The target is a bacterial HTH hxlR-type domain-containing protein.

Target sequence: MLDLIGGKWAILILCCLQQGPVRTGSLMRQIGGISQKMLTQTLRDLEQNGFVERISYPEVPPRVEYRLTELGQSLSALARTLEQWVVAHYETILAHRDQRQDEARIALSQ

Starting minibinder: SLEELLKKIDEMQKSKNIDKDEFRKFVKEVGKEIDPELAKAFEEEAKKLNDGMPFAYQILLELIKRAIKALQ

The structures here are computed, and every change in binding is a prediction, not a measurement.

## Mutant 1

We begin with F55M + Q58K + A70V. The binder's F55 spreads over target L2, G6, A10, D45, L46 and N49, while Q58 grazes target D3 and A70 rests on target V86.

Of the two, the starting sequence is the better predicted binder, so it remains our working design. K58 gains a salt bridge to target D3 and V70 reaches target Y90, but M55 keeps only target D45, L46 and N49. Losing the broad ring may outweigh those gains.

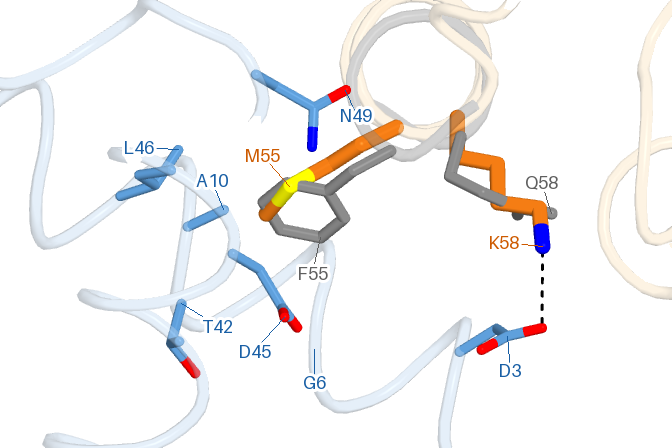
F55M and Q58K near target D3, A10, D45 and N49, with old side chains gray, new ones orange and target residues blue. Each close-up shows one of several predicted models, with close polar atoms joined by dashes; the text goes by what most predictions agree on, which may be fewer bonds.

## Mutant 2

F55M + I59F pairs the same methionine with a swap at I59, which sits against target A10 and L75.

This form is predicted to perform far worse than the working design. The binder shifts: F59 meets target L14, F51 and L75, M55 holds only target N49, and binder E45 loses its hydrogen bonds to target S74 and the L75 backbone. The ring at 59 may be too bulky for the original seating.

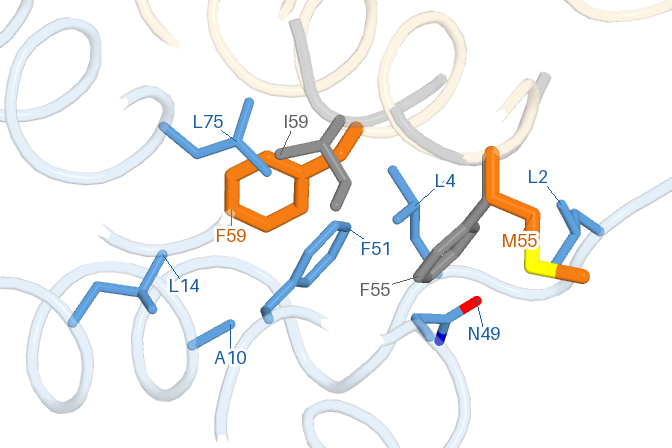
F55M and I59F near target A10, L14, F51 and L75, with the old binder laid onto the new pose.

## Mutant 3

In A41D + P54L + L71F, the original A41 and P54 only brush target L78 and N49, respectively, and binder L71 lies on target W85.

Here the prediction is much weaker binding. F71 stays on target W85, D41 makes glancing contacts and L54 makes no lasting one. Binder E45 loses its bond to the target L75 backbone, but no single swap can be blamed.

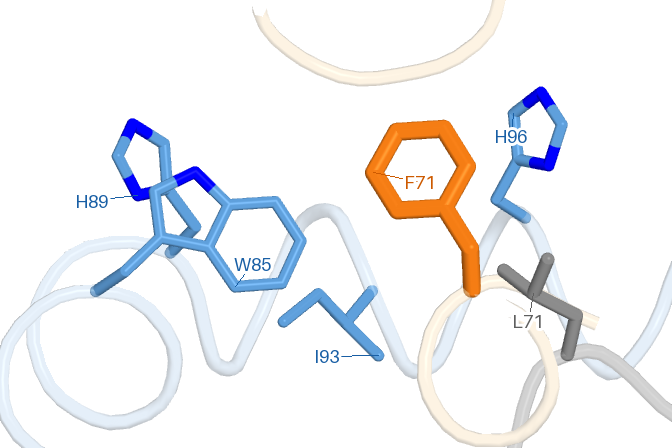
L71F beside target W85, H89 and I93.

## Mutant 4

E45Y + I59Y replaces I59, over target A10 and L75, and binder E45, which lies along target S74, L75 and L78 and hydrogen-bonds to the first two.

The working design is the better predicted binder by a wide margin. The mutant finds no reliable placement, so there are no contacts to read. Tyrosine probably cannot reproduce the carboxylate's bonds, and a ring at 59 may again crowd the interface.

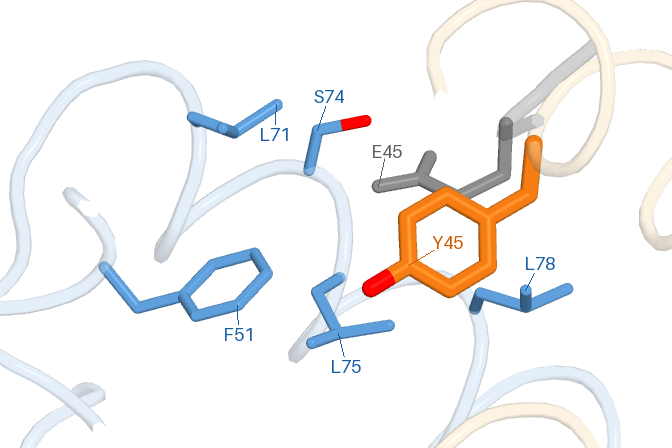
E45Y near target S74, L75 and L78, with the mutant laid onto the earlier pose.

## Mutant 5

Next is L49K + A56L + L63F. Binder L49 skims target F51, A56 packs against that ring, and L63 sits among target I11, A79 and L82.

Against the target, this form is expected to do worse than the working design. Yet K49 bonds to the target N49 backbone and touches target L71, L56 keeps target F51, and F63 adds target L75 and L78. The contacts do not readily explain the loss, though the larger side chains may fit with strain.

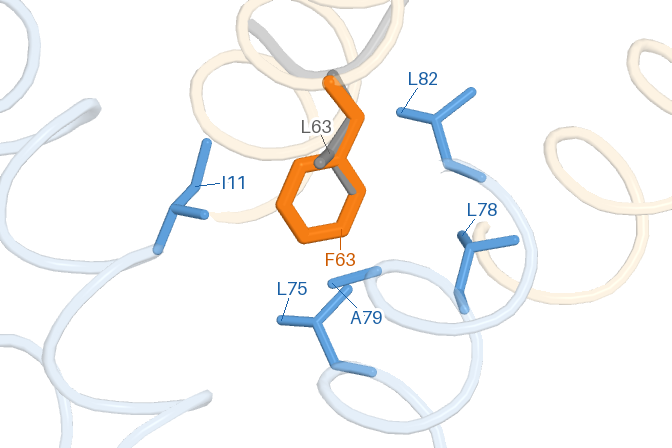
L63F among target I11, L75, L78, A79 and L82.

## Mutant 6

R66E + A70L alters the last helix, where R66 leans on target I11 and A70 on target V86.

This one is predicted to bind less well. E66 lets go of the target, and L70 finds no partner beyond target V86. A shorter, charged side chain is probably poor cover for the nonpolar target I11.

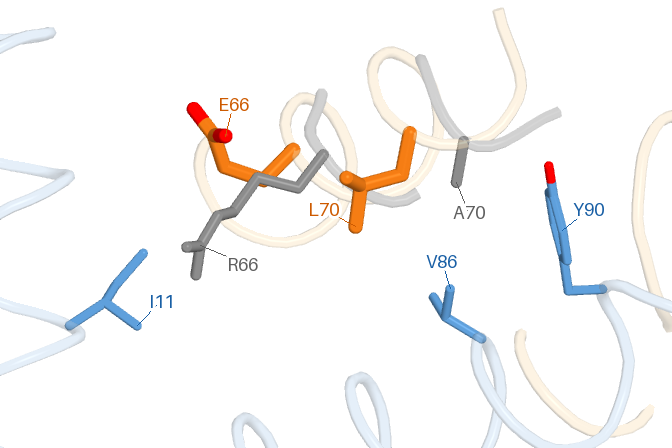
R66E and A70L with target I11, V86 and Y90.

## Mutant 7

In D35L + E62D + L63Y, the outgoing D35 hydrogen-bonds to target W85, E62 touches target I11, and L63 contacts target I11, A79 and L82.

The prediction strongly favors the working design, and the mutant has no dependable pose. Removing a hydrogen bond and pushing a hydroxyl into a greasy patch are both plausible costs.

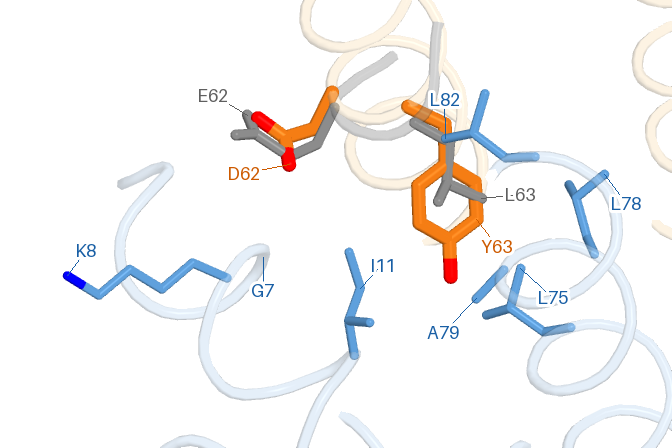
L63Y and E62D near target K8, I11, L75 and L82.

## Mutant 8

F55S + R66L removes the ring spanning target G6, A10, D45 and L46, along with the arginine on target I11.

The computed performance falls below the working design's. S55 hydrogen-bonds to target N49, and L66 only grazes target I11 and L82. As with methionine, the replacement at 55 covers less surface, and a polar bond seems insufficient compensation.

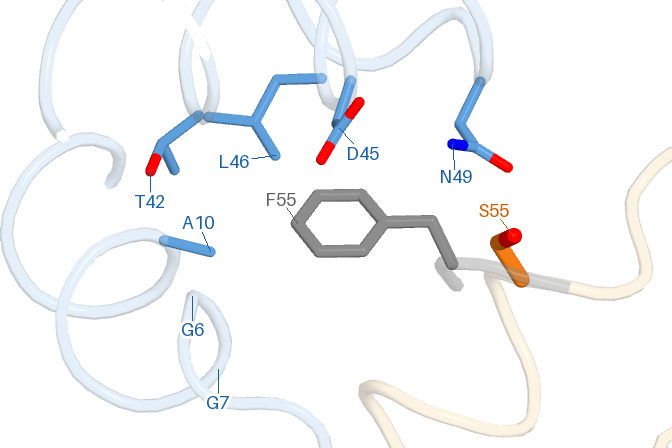
F55S facing target G6, A10, D45, L46 and N49.

## Mutant 9

With L38W + M53Q, we change L38, which lies on target L82 and W85, and M53, which lies on target N49 and L71.

Binding is predicted to be far poorer. W38 keeps the same partners and Q53 loosens, while binder E45 loses its bonds to target S74 and L75. I suspect the indole props up the helix that carries E45.

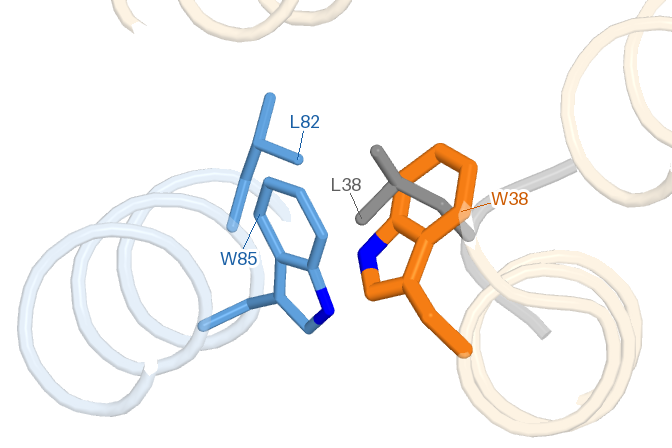
L38W against target L82 and W85.

## Mutant 10

D35L + Q58H revisits D35, the hydrogen-bond partner of target W85, and Q58, at the edge of target D3.

Between the two, the working design is predicted to bind far better. L35 still touches target W85 but cannot accept a hydrogen bond, and H58 has no stable contact. Since Q58 did so little, the missing bond is the likelier cause.

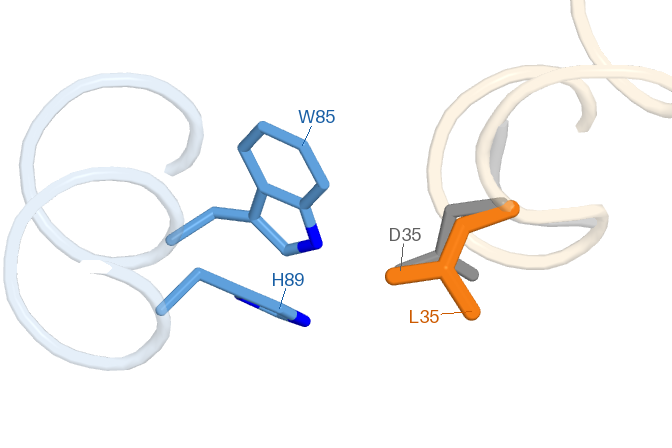
D35L beside target W85 and H89.

## Mutant 11

M53N + A70G trims M53, on target N49 and L71, and A70, on target V86.

This form is predicted to perform on a par with the working design, which we keep. Both new residues barely reach the target, suggesting that the old contacts contribute little. Binder F55 also trades target G6 and A10 for F51, so that rearrangement need not be costly.

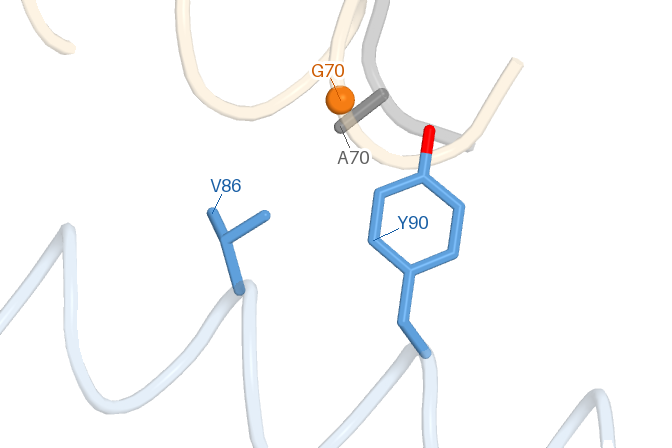
A70G near target V86 and Y90.

## Mutant 12

In A41K + E43I + R66M, the original A41 brushes target L78, E43 has no regular partner, and R66 rests on target I11.

The mutant is predicted to bind better and becomes the working design, with all three swaps. K41 now packs against target T81, I43 stays off the interface, and M66 only skims target I11. The lysine's reach may help, but we cannot separate the contributions.

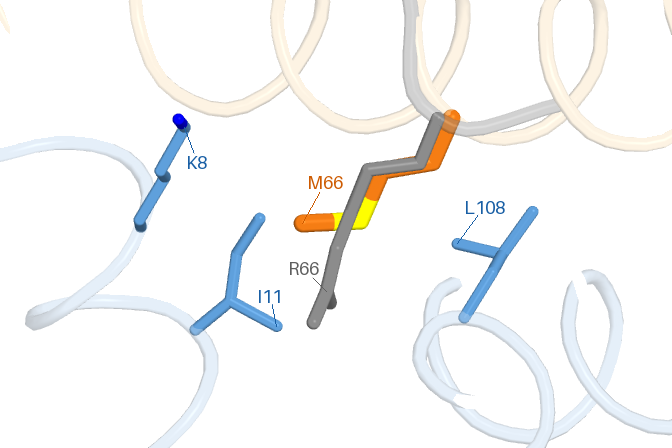
R66M near target K8 and I11.

## Mutant 13

L38Y + P54Y + A70I enlarges L38, on target L82 and W85, P54, just touching target N49, and A70, on target V86.

The working design is by far the better predicted binder, and the mutant cannot be placed with confidence. Crowding by another ring at 38 is plausible, as is a poor helical fit for the branched isoleucine.

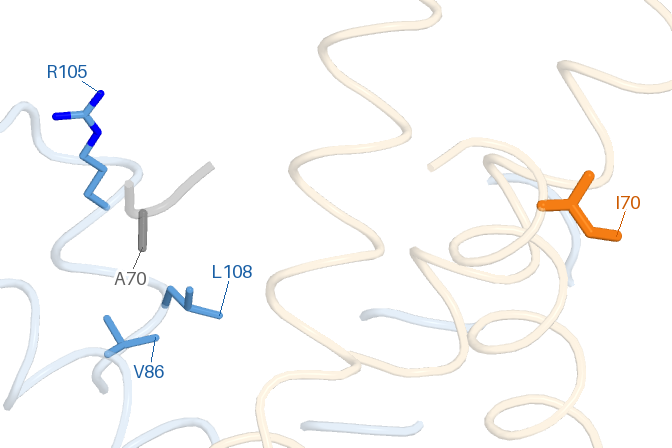
A70I near target V86, with the mutant laid onto the earlier pose.

## Mutant 14

Now take K48M + A70L + Q72R. K48 lies on target L71 and hydrogen-bonds to target S74, A70 touches target V86, and Q72 is essentially free.

This form is expected to perform far below the working design. L70 keeps target V86, but neither M48 nor R72 holds the target, and binder E45 moves its hydrogen bond from target S74 to T81. The lysine may help hold that glutamate in register.

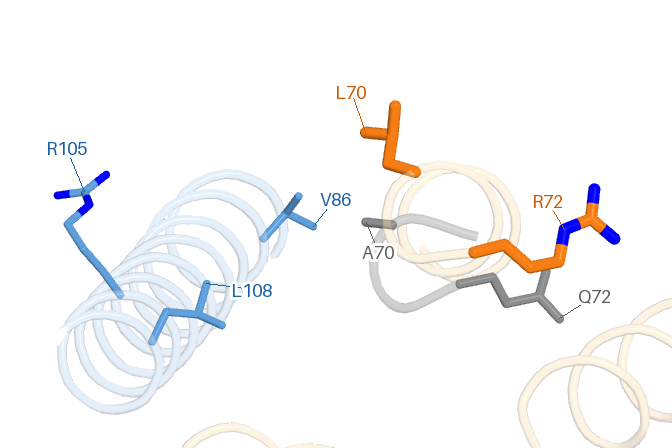
A70L and Q72R with target V86, R105 and L108.

## Mutant 15

K41D + K48R exchanges the lysine on target T81 and the lysine bonded to target S74.

Predicted binding is weaker than the working design's. D41 only brushes target L78 and T81, while R48 touches target L71 and S74 without the hydrogen bond. Keeping the charge at 48 does not keep the bond, though the loss at 41 could matter as much.

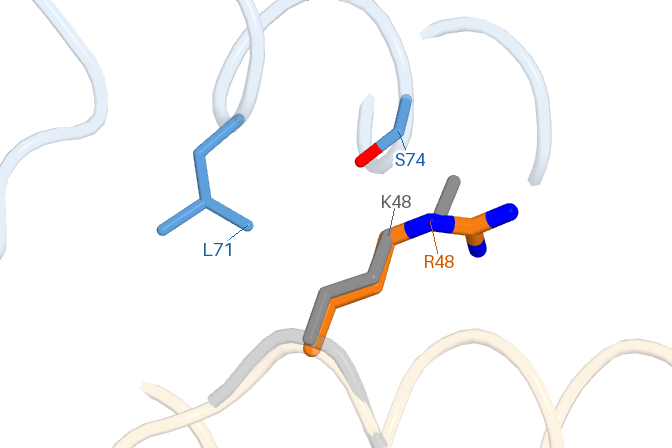
K48R beside target L71 and S74.

## Mutant 16

In I34L + L38W + Q72E, the old I34 and L38 both sit on target W85, L38 also meets target L82, and Q72 has no steady partner.

The prediction again goes heavily to the working design. L34 and W38 keep those contacts and E72 grazes target R97, but binder K41 leaves target T81 and binder E45 leaves target S74. Both tryptophan mutants disturb E45, which supports the idea of a propped helix.

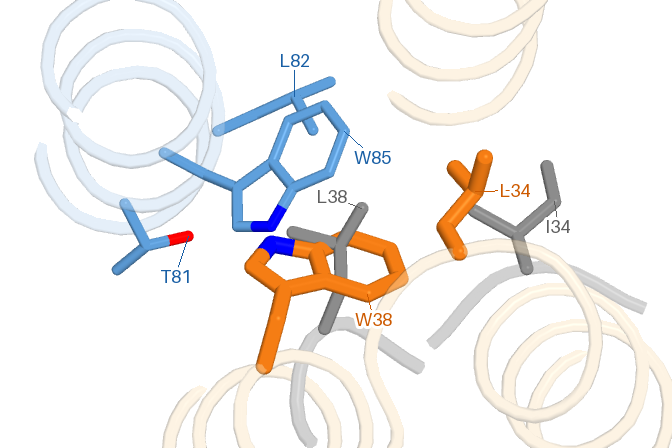
L38W and I34L against target T81, L82 and W85.

## Mutant 17

L63M + L71A changes L63, among target I11, A79 and L82, and binder L71, now lying on target W85 and I93.

This form is predicted to outperform the working design, and both swaps carry forward. M63 adds target L75 and L78, A71 touches target H89, and binder M66 gains target L82. Phenylalanine at 63 reached the same residues in a poorer mutant, so methionine's flexibility may matter, or the smaller residue at 71 may let the helix settle.

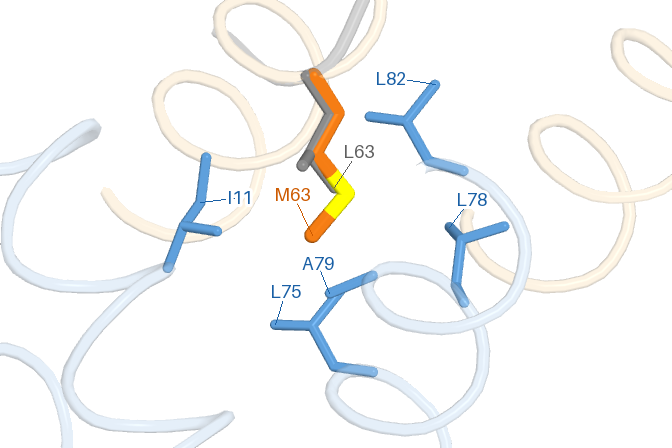
L63M among target I11, L75, L78, A79 and L82.

## Mutant 18

In L49Y + P54D, the outgoing L49 now packs on target F51, and P54 only brushes target N49.

The prediction is tighter binding, so the pair enters the working design. Y49 spans target F51 and L71, probably covering that nonpolar surface better. D54 still barely meets target N49, but an aspartate could stabilize the start of the binder's last helix.

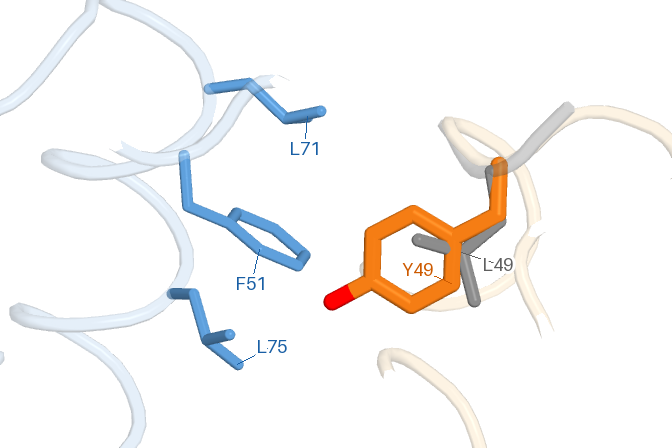
L49Y near target F51, L71 and L75.

## Mutant 19

A56S + A67P replaces A56, against target F51, and A67, now against target W85.

Of the two, the working design is predicted to bind much better, and the mutant has no trustworthy pose. Proline lacks the backbone NH a helix needs, so it probably distorts the segment carrying M63 and M66. Serine may also suit target F51 poorly.

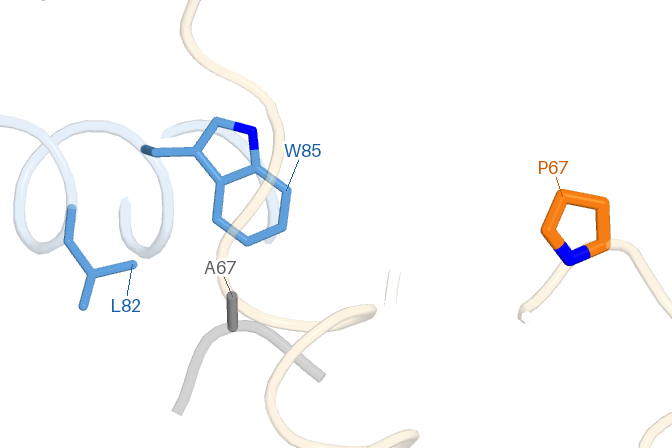
A67P near target L82 and W85, with the mutant laid onto the earlier pose.

## What the target wants

The best design is mutant 18, which carries A41K + E43I + L49Y + P54D + L63M + R66M + L71A. It has a confidently modelled interface and is predicted to bind far better than the start.

Final sequence: SLEELLKKIDEMQKSKNIDKDEFRKFVKEVGKEIDPELAKKFIEEAKKYNDGMDFAYQILLEMIKMAIKAAQ

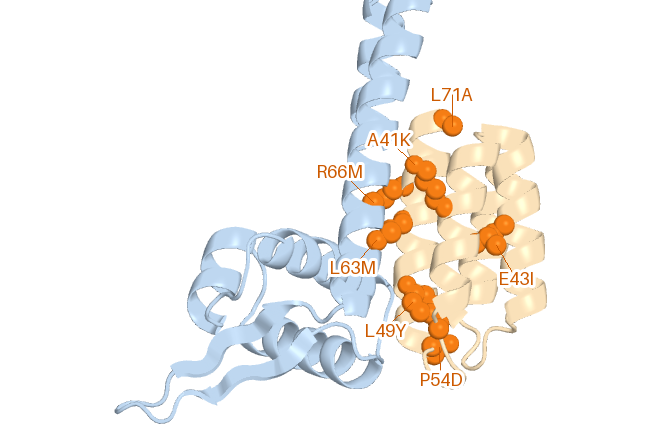
The final complex, with the target pale blue, the binder pale orange and side chains that differ from the start as orange spheres.

The predictions favor a nonpolar binder face with well-fitted side chains: F55 over target G6, A10, D45 and L46, I59 on target A10 and L75, and flexible M63 among target I11, L75, L78, A79 and L82. Around these, they favor Y49 and a small A56 on target F51, K41 on target T81, M66 by target I11, and aliphatic I34 and L38 on target W85.

They also favor keeping the binder's polar anchors: D35 for target W85, E45 for target S74 and the L75 backbone, and K48 for target S74. Every mutant seen to lose the bond from E45 to target S74 has much weaker predicted binding.

The changes to avoid are rings at binder positions 38, 59 and 63, a smaller residue at 55, anything larger than alanine at 70, and proline inside the last helix. Since the swaps always come in groups, each of these preferences is an inference.